# Reshaping a minibinder for a MipA/OmpV family protein

A tryptophan near the end of the target's chain marks one end of a seam, where a binder strand pairs with a target strand. The target is a MipA/OmpV family protein from Saccharospirillum. The binder has 94 residues and also lays helices against the target's sheet.

Target sequence: MLPAPSFQLDINGYRLQTRGPGFAADLVPSNRLSLGPVVRYSGGRSEDDLGEKGKGLPTVPASVETGLSVGSGIPWRVVGVPLPGVALAQLDVFTTLPGGHESPYATASGGWVTSVTDRWSLIGTLGASYYSAEYSDRFFSLDDATAQATGLEAYDADAGWQDLSLTLVSNLRWTPRWSLFTLVSVSRYQGDAARSPIIRQLDARNRYLGVLGVSYQWLGD

Starting binder: GINLADVLQFAFRQLDRVRDFLDDDDVDPDFKRELERILENFAFLTGGRYFLFLILIEVGDDGEPKIKTAFVVADPDESPDSVAQRIVDQLNAN

Predicted starting complex, target first:
Amino acid sequence: MLPAPSFQLDINGYRLQTRGPGFAADLVPSNRLSLGPVVRYSGGRSEDDLGEKGKGLPTVPASVETGLSVGSGIPWRVVGVPLPGVALAQLDVFTTLPGGHESPYATASGGWVTSVTDRWSLIGTLGASYYSAEYSDRFFSLDDATAQATGLEAYDADAGWQDLSLTLVSNLRWTPRWSLFTLVSVSRYQGDAARSPIIRQLDARNRYLGVLGVSYQWLGD
Amino acid sequence: GINLADVLQFAFRQLDRVRDFLDDDDVDPDFKRELERILENFAFLTGGRYFLFLILIEVGDDGEPKIKTAFVVADPDESPDSVAQRIVDQLNAN
């Protein structure tokens, strides 16, 4: 996999930056609202992802997704709620580029950024994804031929709210220079995705990501 | 599976929103100090000179856990997005 270029430009309050092999823009010069296009890579489902459990099940080709992201944050105290930190909301809508099989979907997220102590801060978010019928069909449906070949049942996944996620990002500064970084993300398929014979065969209804890191920062920022 | 780069980029975007409130004249100065505290506690994600060693554990679509490591030394002028990409590049090379 080739490395992607990295840059960030700020022009009159508008922002353009790289995001891995893609990029994002913020077209609104506002402290409280972000809105702009996003282009990103989606890895699909490869044969490596399927593994031995998923032998014979359908793959999903990698694709480039384009979309729009809108989001806002507001400090709780600005709206009169006696809580620390900033409440967050975001809506993303994506589809694949023309020439591929279009698979639109949306993700709604809510979150909270706060300090717990002078040395410990958290970002917590919840997300829910609505998959189009096309997206659901690509990832979760199983046609008659494949069902017979694998001994599973044919299945037709439809549109719906089909994924929930929870992410927690934490950094604890136990000295002025040393920090412990933790990131935990858990996702769980719902609805038609959860009932898919593909997801059940893979035991993939719950997906997990954990990161533990140690950092050291030099004085002088 | 869950994509680490997407999760980190989402987190960076939220920290950018916090940073933007430091420029908002309508936000109380005492509250701005609280927001600065958040950014200080996430300083390695917001820039500066540091090193970071990570252990990543992920469970993908096949249900099997994978363990990967990454180590980066960030330059003072390097954006958080650049650091995140170097981490992802190391994890993808495994």
């Amino acid at each position: 996999m080739l490395p992607a270029p990295s840059f960030q430009l700020d022009i009159n309050g508008y922002r353009l930056q790289t995001r891995g092999p893609g990029f994002a823009a913020d077209l609104v010069p506002s402290n409280r609202l972000s809105l702009g296009p996003v282009v990103r890579y989606s890895g699909g489902r490869s044969e490596d992802d399927l593994g031995e459990k998923g032998k014979g099940l359908p793959t999903v080709p990698a694709s480039v997704e384009t979309g729009l992201s809108v989001g806002s944050g507001i400090p709780w105290r600005v709206v009169g709620v006696p809580l620390p930190g900033v409440a967050l909301a975001q809506l993303d809508v994506f589809t694949t580029l023309p020439g591929g099989h279009e698979s639109p979907y949306a993700t709604a997220s809510g979150g909270w950024v706060t300090s717990v102590t002078d040395r410990w801060s958290l970002i917590g978010t919840l997300g829910a994804s609505y998959y189009s019928a096309e997206y659901s069909d690509r990832f979760f449906s199983l046609d008659d031929a494949t069902a017979q070949a694998t001994g599973l049942e044919a299945y037709d996944a439809d549109a719906g709210w089909q994924d929930l996620s929870l992410t927690l990002v934490s950094n604890l500064r136990w000295t002025p220079r040393w920090s412990l970084f933790t990131l935990v993300s858990v996702s769980r398929y719902q609805g038609d995705a959860a009932r898919s014979p593909i997801i059940r065969q893979l035991d993939a209804r719950n997906r997990y990501l954990g990161v533990l890191g140690v950092s050291y920062q030099w004085l002088g920022d | 599976g869950i994509n680490l780069a997407d999760v980190l980029q989402f987190a960076f975007r939220q920290l950018d929103r916090v940073r933007d409130f430091l420029d908002d004249d309508d936000v109380d100065p005492d509250f701005k100090r609280e927001l600065e505290r958040i950014l200080e506690n996430f300083a390695f994600l917001t820039g500066g000179r540091y090193f970071l060693f990570l252990i990543l554990i992920e469970v993908g679509d096949d249900g099997e856990p994978k363990i990967k490591t990454a180590f980066v030394v960030a330059d003072p002028d390097e954006s958080p997005d650049s650091v995140a990409q170097r981490i992802v590049d190391q994890l993808n090379a495994n």

Nothing here was measured: every structure and every effect on binding comes from a prediction. Each round makes replacements in the reference, the best binder so far.

## Round 1: I57T

Binder Ile57 pairs with target Gly210 through a backbone hydrogen bond. Does a polar threonine matter here?

Predicted binding is about the same, so the reference stays. Thr57 keeps the bond, which needs no side-chain atoms.

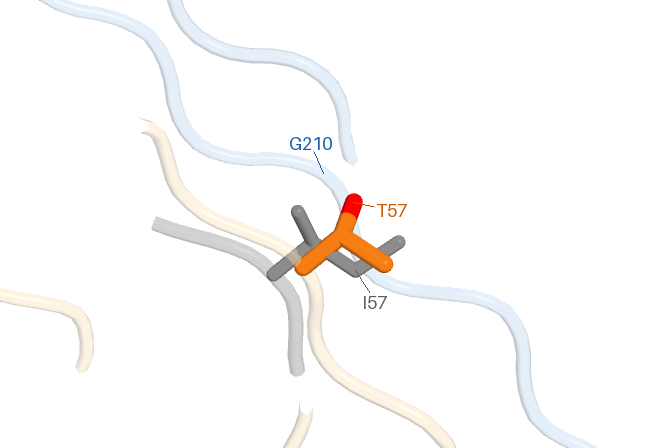
I57T beside target Gly210, with the old side chain gray, the new one orange and target residues blue. Here and below, any dashes link polar atoms that lie close in one sampled model; the text goes by what most predictions agree on, which may be fewer bonds.

## Round 2: L52E

On the same binder strand, Leu52 rests against target Ser215. What does a negative charge do there?

It makes little difference to predicted binding and is not kept. Glu52 still meets Ser215, a small polar neighbor that probably has no special need for leucine.

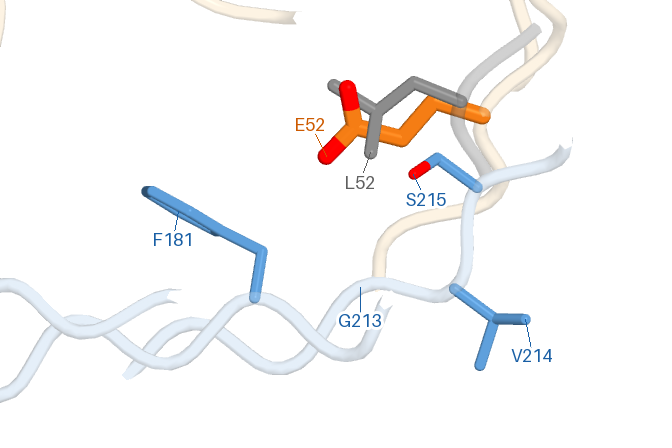
L52E with target Phe181, Gly213, Val214 and Ser215.

## Round 3: R13Q/R49N/F53W

Binder Arg13 hydrogen-bonds to target Ser69 but lies near the like-charged Arg19. Binder Arg49 and Phe53 pair by backbone with target Trp218 and Val214. What follows from replacing all three?

Modelled binding holds level, and the reference stands. Both backbone pairings survive. Gln13 hydrogen-bonds to target Arg19 but gives up Ser69, so gain and loss may cancel.

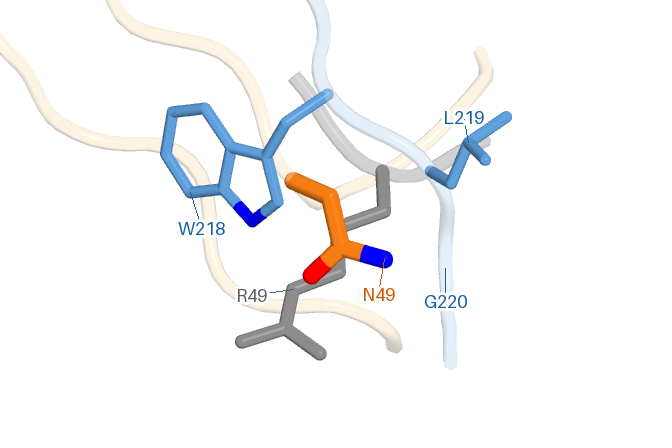
R49N with target Trp218, Leu219 and Gly220.

## Round 4: Q9S/R13T/I57L

Binder Gln9 and Arg13 both lean on target Arg19, while Ile57 pairs with target Gly210. How do two shorter polar residues and a leucine fare?

No clear shift in binding is predicted, and none is retained. Ser9 and Thr13 only graze the target, and Leu57 keeps the backbone bond. The long side chains at 9 and 13 seem dispensable.

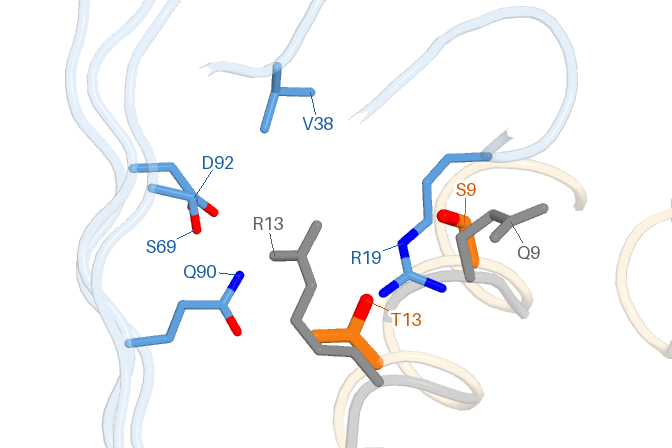
R13T and Q9S with target Arg19, Ser69, Gln90 and Asp92.

## Round 5: F10D/N41F

Binder Phe10 covers target Gln90, Ser109 and Thr125. Binder Asn41 hydrogen-bonds to target Ser121, Arg173 and the Asp118 backbone. What if the ring becomes an acid and the amide a ring?

The pair is predicted to weaken binding and is dropped. Asp10 loses the packing and sits near target Asp92, another negative charge. Phe41 fills its site but cannot make side-chain hydrogen bonds. Either could be responsible.

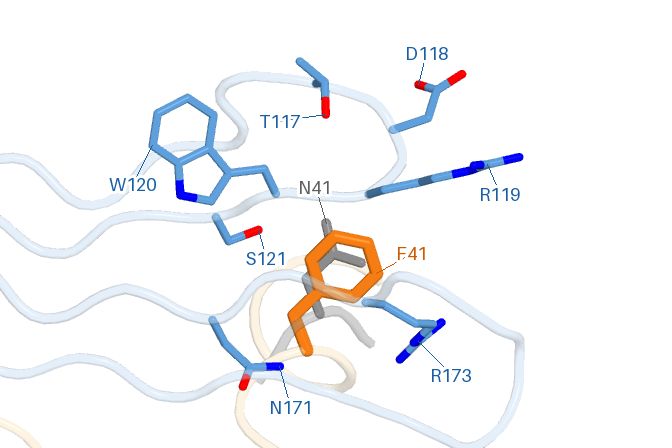
N41F with target Asp118, Trp120, Ser121, Asn171 and Arg173.

## Round 6: I2A

Binder Ile2 lies across target residues 185 to 187 and 207 to 209. What happens when it shrinks to alanine?

The prediction shows essentially unchanged binding, leaving the reference in place. Ala2 just brushes target Ser187 and Leu209, so this broad terminal contact apparently contributes little.

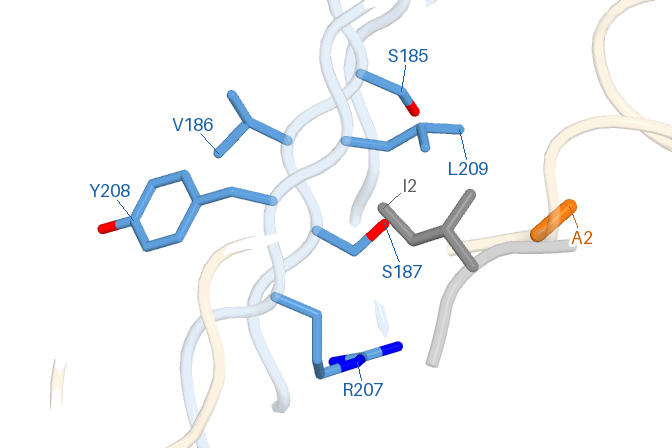
I2A with target Ser185, Val186, Ser187, Arg207, Tyr208 and Leu209.

## Round 7: L52Q

Binder Leu52, against target Ser215, now becomes glutamine. How does an uncharged polar residue compare?

Expected binding stays where it was, as does the reference. Gln52 keeps the contact, just as glutamate did, suggesting a tolerant position.

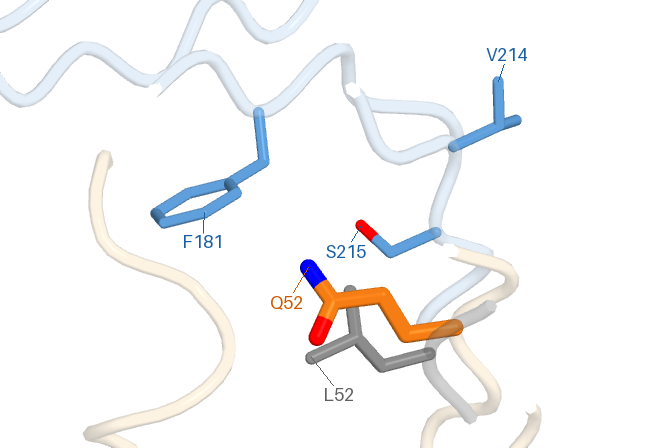
L52Q with target Phe181, Val214 and Ser215.

## Round 8: D62N/S82D

Binder Asp62 lightly touches target Asp49, Leu50, Lys53 and Leu202, and binder Ser82 skims target Ser6. What comes of removing one acid and adding another?

This is predicted to strengthen binding, and both replacements enter the reference. The Asn62 backbone hydrogen-bonds to target Lys53, while Asp82 has no stable contact. Binder Ala5 and Phe12 also gain contacts with target Pro21 and Arg19. Less negative charge near target Asp49 may help, though neither replacement is tested alone.

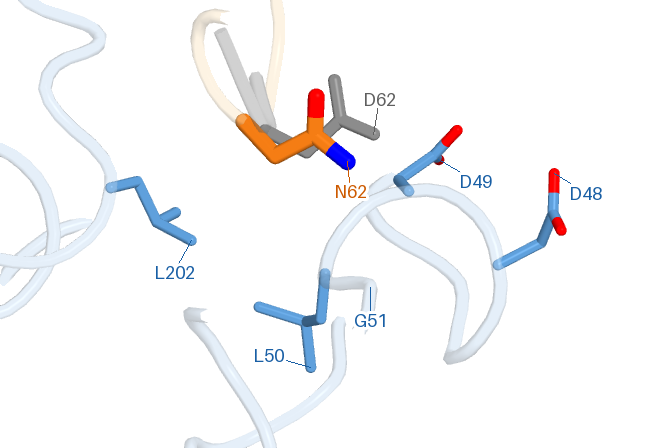
D62N with target Asp48, Asp49, Leu50 and Leu202.

## Round 9: R17A/L52E

Binder Arg17 hydrogen-bonds to target Ser34, Gln90 and the Gly71 backbone. Binder Leu52 meets target Gly213 and Ser215. What do alanine and glutamate do together?

They are predicted to weaken binding, so both are discarded. Ala17 loses all those bonds and scarcely reaches target Leu88, while Glu52 retains Ser215. Since L52E alone was neutral on the earlier reference, losing the arginine is the likelier cause.

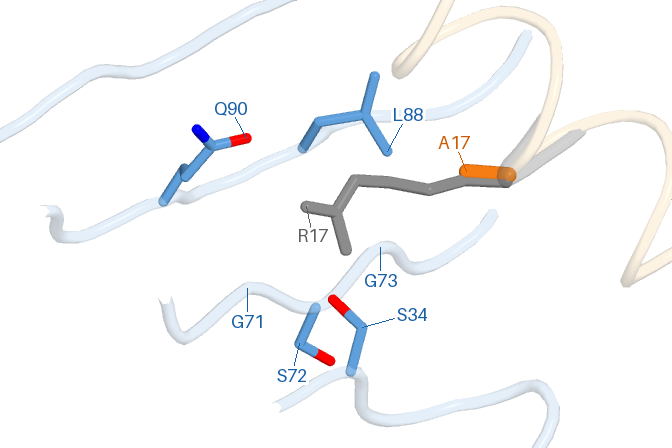
R17A with target Ser34, Gly71, Ser72, Leu88 and Gln90.

## Round 10: L54F

Binder Leu54 sits loosely by target Phe181, Val211, Leu212 and Gly213. How does a larger, aromatic side chain fit?

The ring is predicted to weaken binding and is set aside. Phe54 does press against target Phe181, Val211 and Gly213, but contacts fade elsewhere, including binder Phe12 with target Arg19. Its bulk may shift the binder's seating.

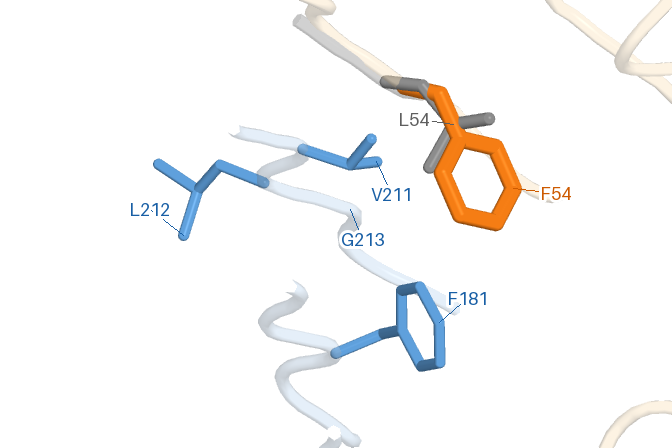
L54F with target Phe181, Val211, Leu212 and Gly213.

## Round 11: L8I/D24S

Binder Leu8 touches target Leu183, and binder Asp24 forms a salt bridge with target Arg32. Can isoleucine and serine stand in?

Weaker binding is predicted, and the reference is unchanged. Ile8 makes no lasting contact, and Ser24 only brushes target Asn31. A hydrophobic contact and a charge pair vanish together, so the cost cannot be assigned to one.

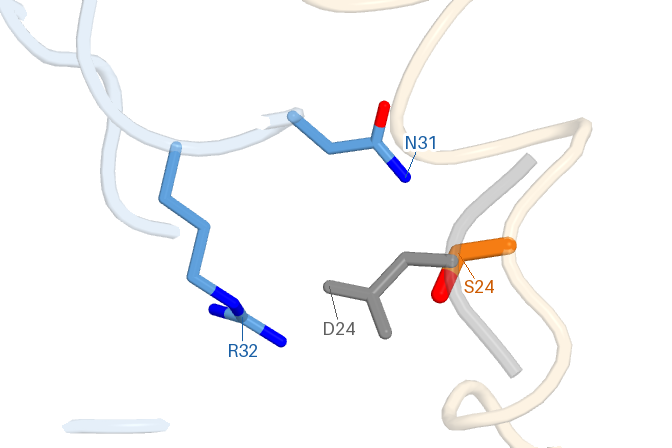
D24S with target Asn31 and Arg32.

## Round 12: Q14Y/L45F/Y50K

Binder Gln14 touches target Leu88 and hydrogen-bonds to Gln90. Binder Leu45 grazes target Ser215, and binder Tyr50 lies on target Gln217. What is the effect of two new rings and a lysine?

Together they are predicted to weaken binding, and the set is rejected. Tyr14 trades the Gln90 bond for one to target Ser109, Phe45 reaches target Phe181, and Lys50 keeps Gln217. Binder Arg17 leaves target Gly71 and Ser72, perhaps displaced by the tyrosine, but no replacement is isolated.

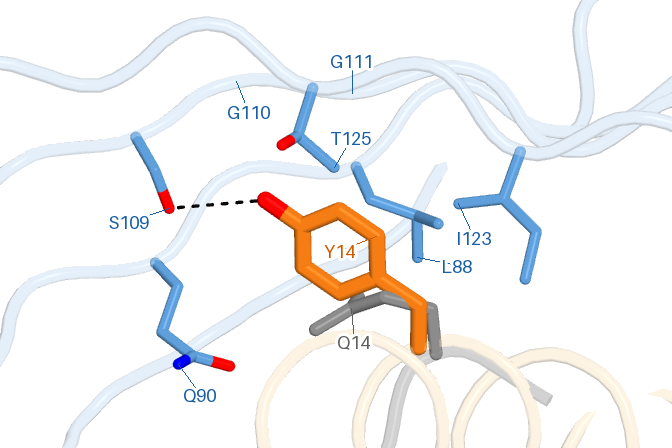
Q14Y with target Leu88, Gln90, Ser109, Gly111 and Thr125.

## Round 13: F31D

Binder Phe31 rests on target Arg77. What does an opposite charge offer?

Computed binding is about even, so the reference keeps phenylalanine. Asp31 forms a salt bridge with Arg77, which may simply compensate for the lost ring.

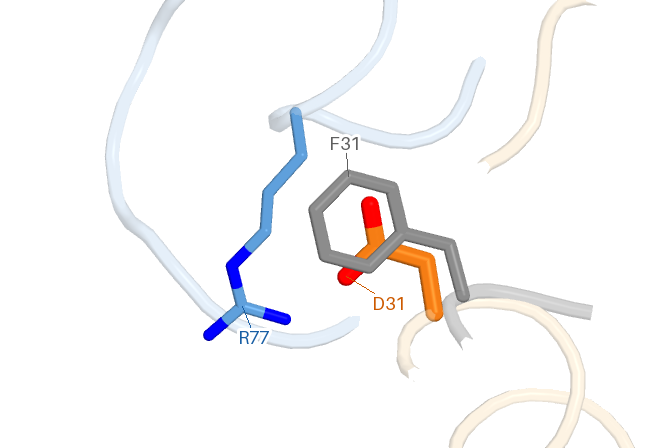
F31D with target Arg77.

## Round 14: L8F/L54V/P80L

Binder Leu8 contacts target Leu183. Binder Leu54 lies loosely near target Val211 and Gly213, and binder Pro80 skims target Ala4 and Pro5. How does this hydrophobic reshuffle fare?

Predicted binding hardly moves, and nothing carries forward. Phe8 touches target Phe181 and Leu183, Val54 settles on Val211 and Gly213, and Leu80 has no consistent partner. Position 54 seems to accept a smaller side chain more readily than a larger one.

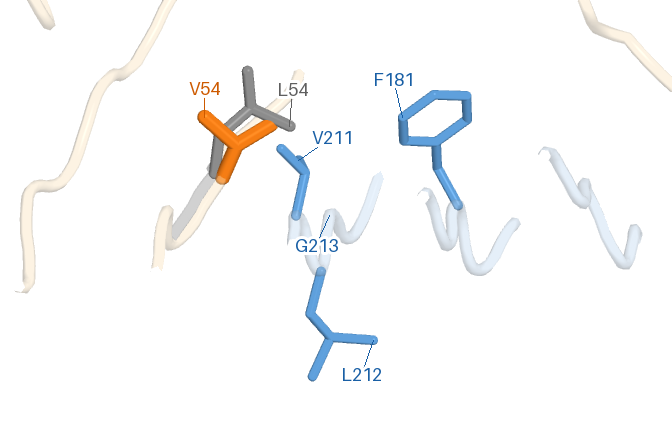
L54V with target Phe181, Val211, Leu212 and Gly213.

## Round 15: L35Y/R37D

Binder Leu35 just reaches target Val86, and binder Arg37 lies against target Asp118. What do a tyrosine and a charge reversal bring?

The combination is predicted to weaken binding and is not adopted. Tyr35 gains target Pro75, while Asp37 remains beside Asp118. Placing acid next to acid is a plausible cost, although the tyrosine may contribute.

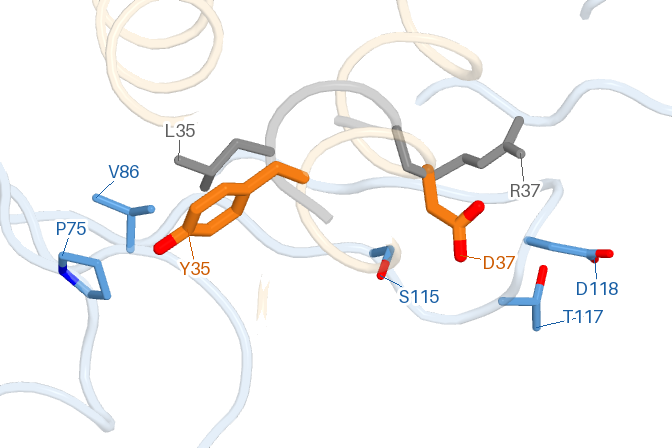
R37D and L35Y with target Pro75, Val86, Ser115 and Asp118.

## Round 16: L45F

Binder Leu45 makes only glancing contact with target Ser215. What does phenylalanine do on its own?

It is predicted to strengthen binding and joins the reference. Phe45 has no steady target partner, so its contacts do not explain the gain. Binder Leu4 and Asp6 gain packing against target Leu183 and Arg40, hinting at an indirect effect. Round 12's loss therefore more likely involved Q14Y or Y50K.

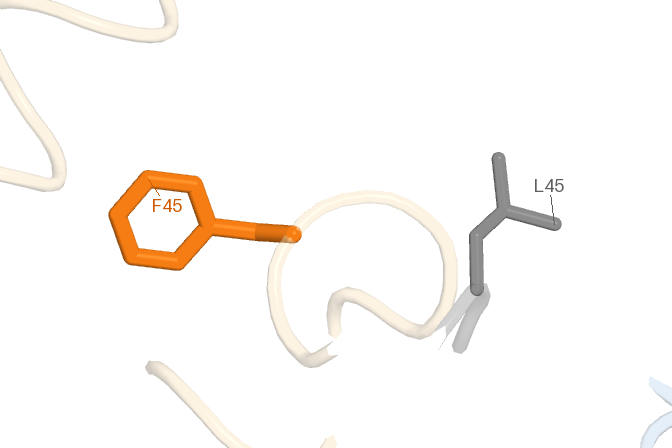
L45F, with the old binder laid onto the new pose and no target residue close enough to draw.

## Round 17: Q14Y/F21L

Binder Gln14 touches target Leu88 and bonds to Gln90, while binder Phe21 covers target Arg32, Gly73 and Pro75. What happens when one gains a ring and the other loses one?

The exchange is predicted to weaken binding, so the reference holds. Tyr14 spreads over target Leu88, Gly111, Val113, Ile123 and Thr125, again bonding to Ser109. Leu21 swaps target Gly73 for Val86. Both sets containing Q14Y fare worse, which suggests crowding by tyrosine without proving it.

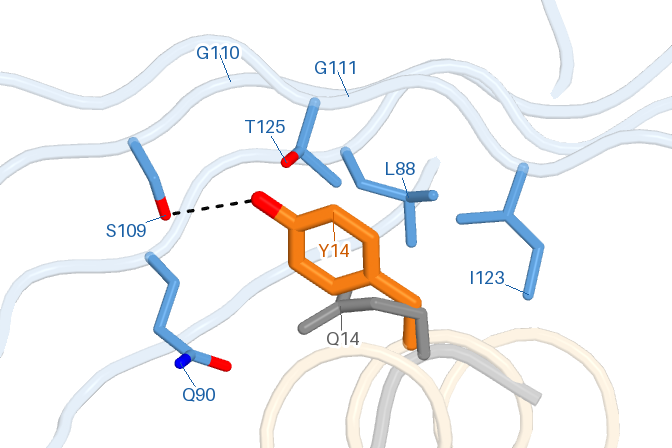
Q14Y with target Leu88, Gln90, Ser109, Ile123 and Thr125.

## Round 18: F10M/A43V/F51H

Binder Phe10 covers target Gln90, Ser109 and Thr125, and binder Ala43 lies lightly by target Asn171, Arg173, Ser179 and Gln217. Binder Phe51 touches target Trp178, Tyr216 and Trp218. How do methionine, valine and histidine compare?

The trio is predicted to strengthen binding and becomes the reference. Met10 keeps only Gln90, and Val43 remains a light contact. His51 gives up the aromatic packing, preserves backbone pairing with Tyr216 and hydrogen-bonds to Trp218. Binder Gln14 also switches its bond to target Thr125. These new bonds may help, but the credit cannot be divided.

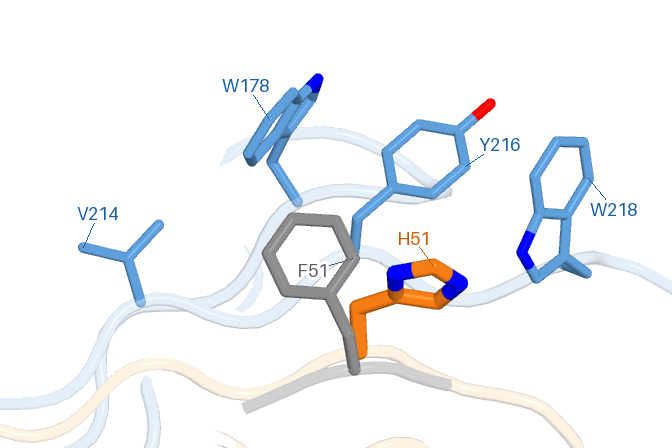
F51H with target Trp178, Val214, Tyr216 and Trp218.

## The resulting design

The best design carries F10M/A43V/L45F/F51H/D62N/S82D. It is predicted to bind far more strongly than the start, with a confidently modelled interface.

Final binder: GINLADVLQMAFRQLDRVRDFLDDDDVDPDFKRELERILENFVFFTGGRYHLFLILIEVGDNGEPKIKTAFVVADPDESPDDVAQRIVDQLNAN

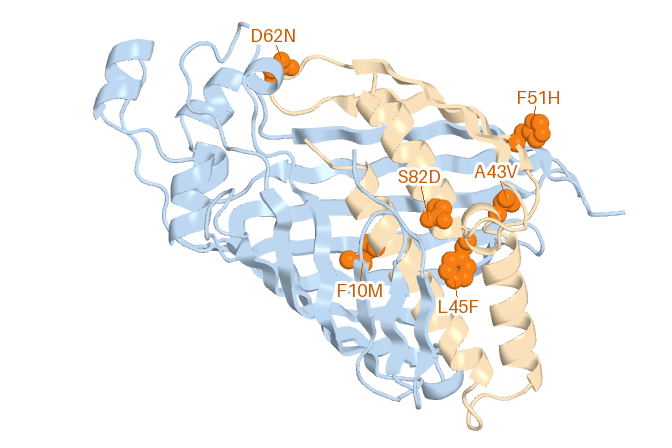
The whole final complex, with the target pale blue, the binder pale orange and side chains that differ from the start as orange spheres.

## What this target wants

The predictions favor a binder strand, residues 49 to 59, paired by backbone with the target from Trp218 to Tyr208. Side chains at binder positions 52 and 57 can vary, while 54 suits leucine or valine over phenylalanine.

Against the target's sheet, the favored design keeps hydrophobic binder residues Leu4, Val7, Phe21 and Phe42, with hydrogen-bonding amides at 14 and 41 and a long arginine at 17. Binder Asp6, Asp24 and Glu34 answer target Arg40, Arg32 and Arg77. Phenylalanine at 45 is the only replacement predicted to help alone; Met10, Val43, His51, Asn62 and Asp82 are supported only in groups.

The predictions argue against acids facing target Asp92 or Asp118, tyrosine at binder position 14, and stripping polar partners from binder positions 17, 24 or 41, though each warning comes from combined replacements. Extra contacts alone do not ensure stronger predicted binding.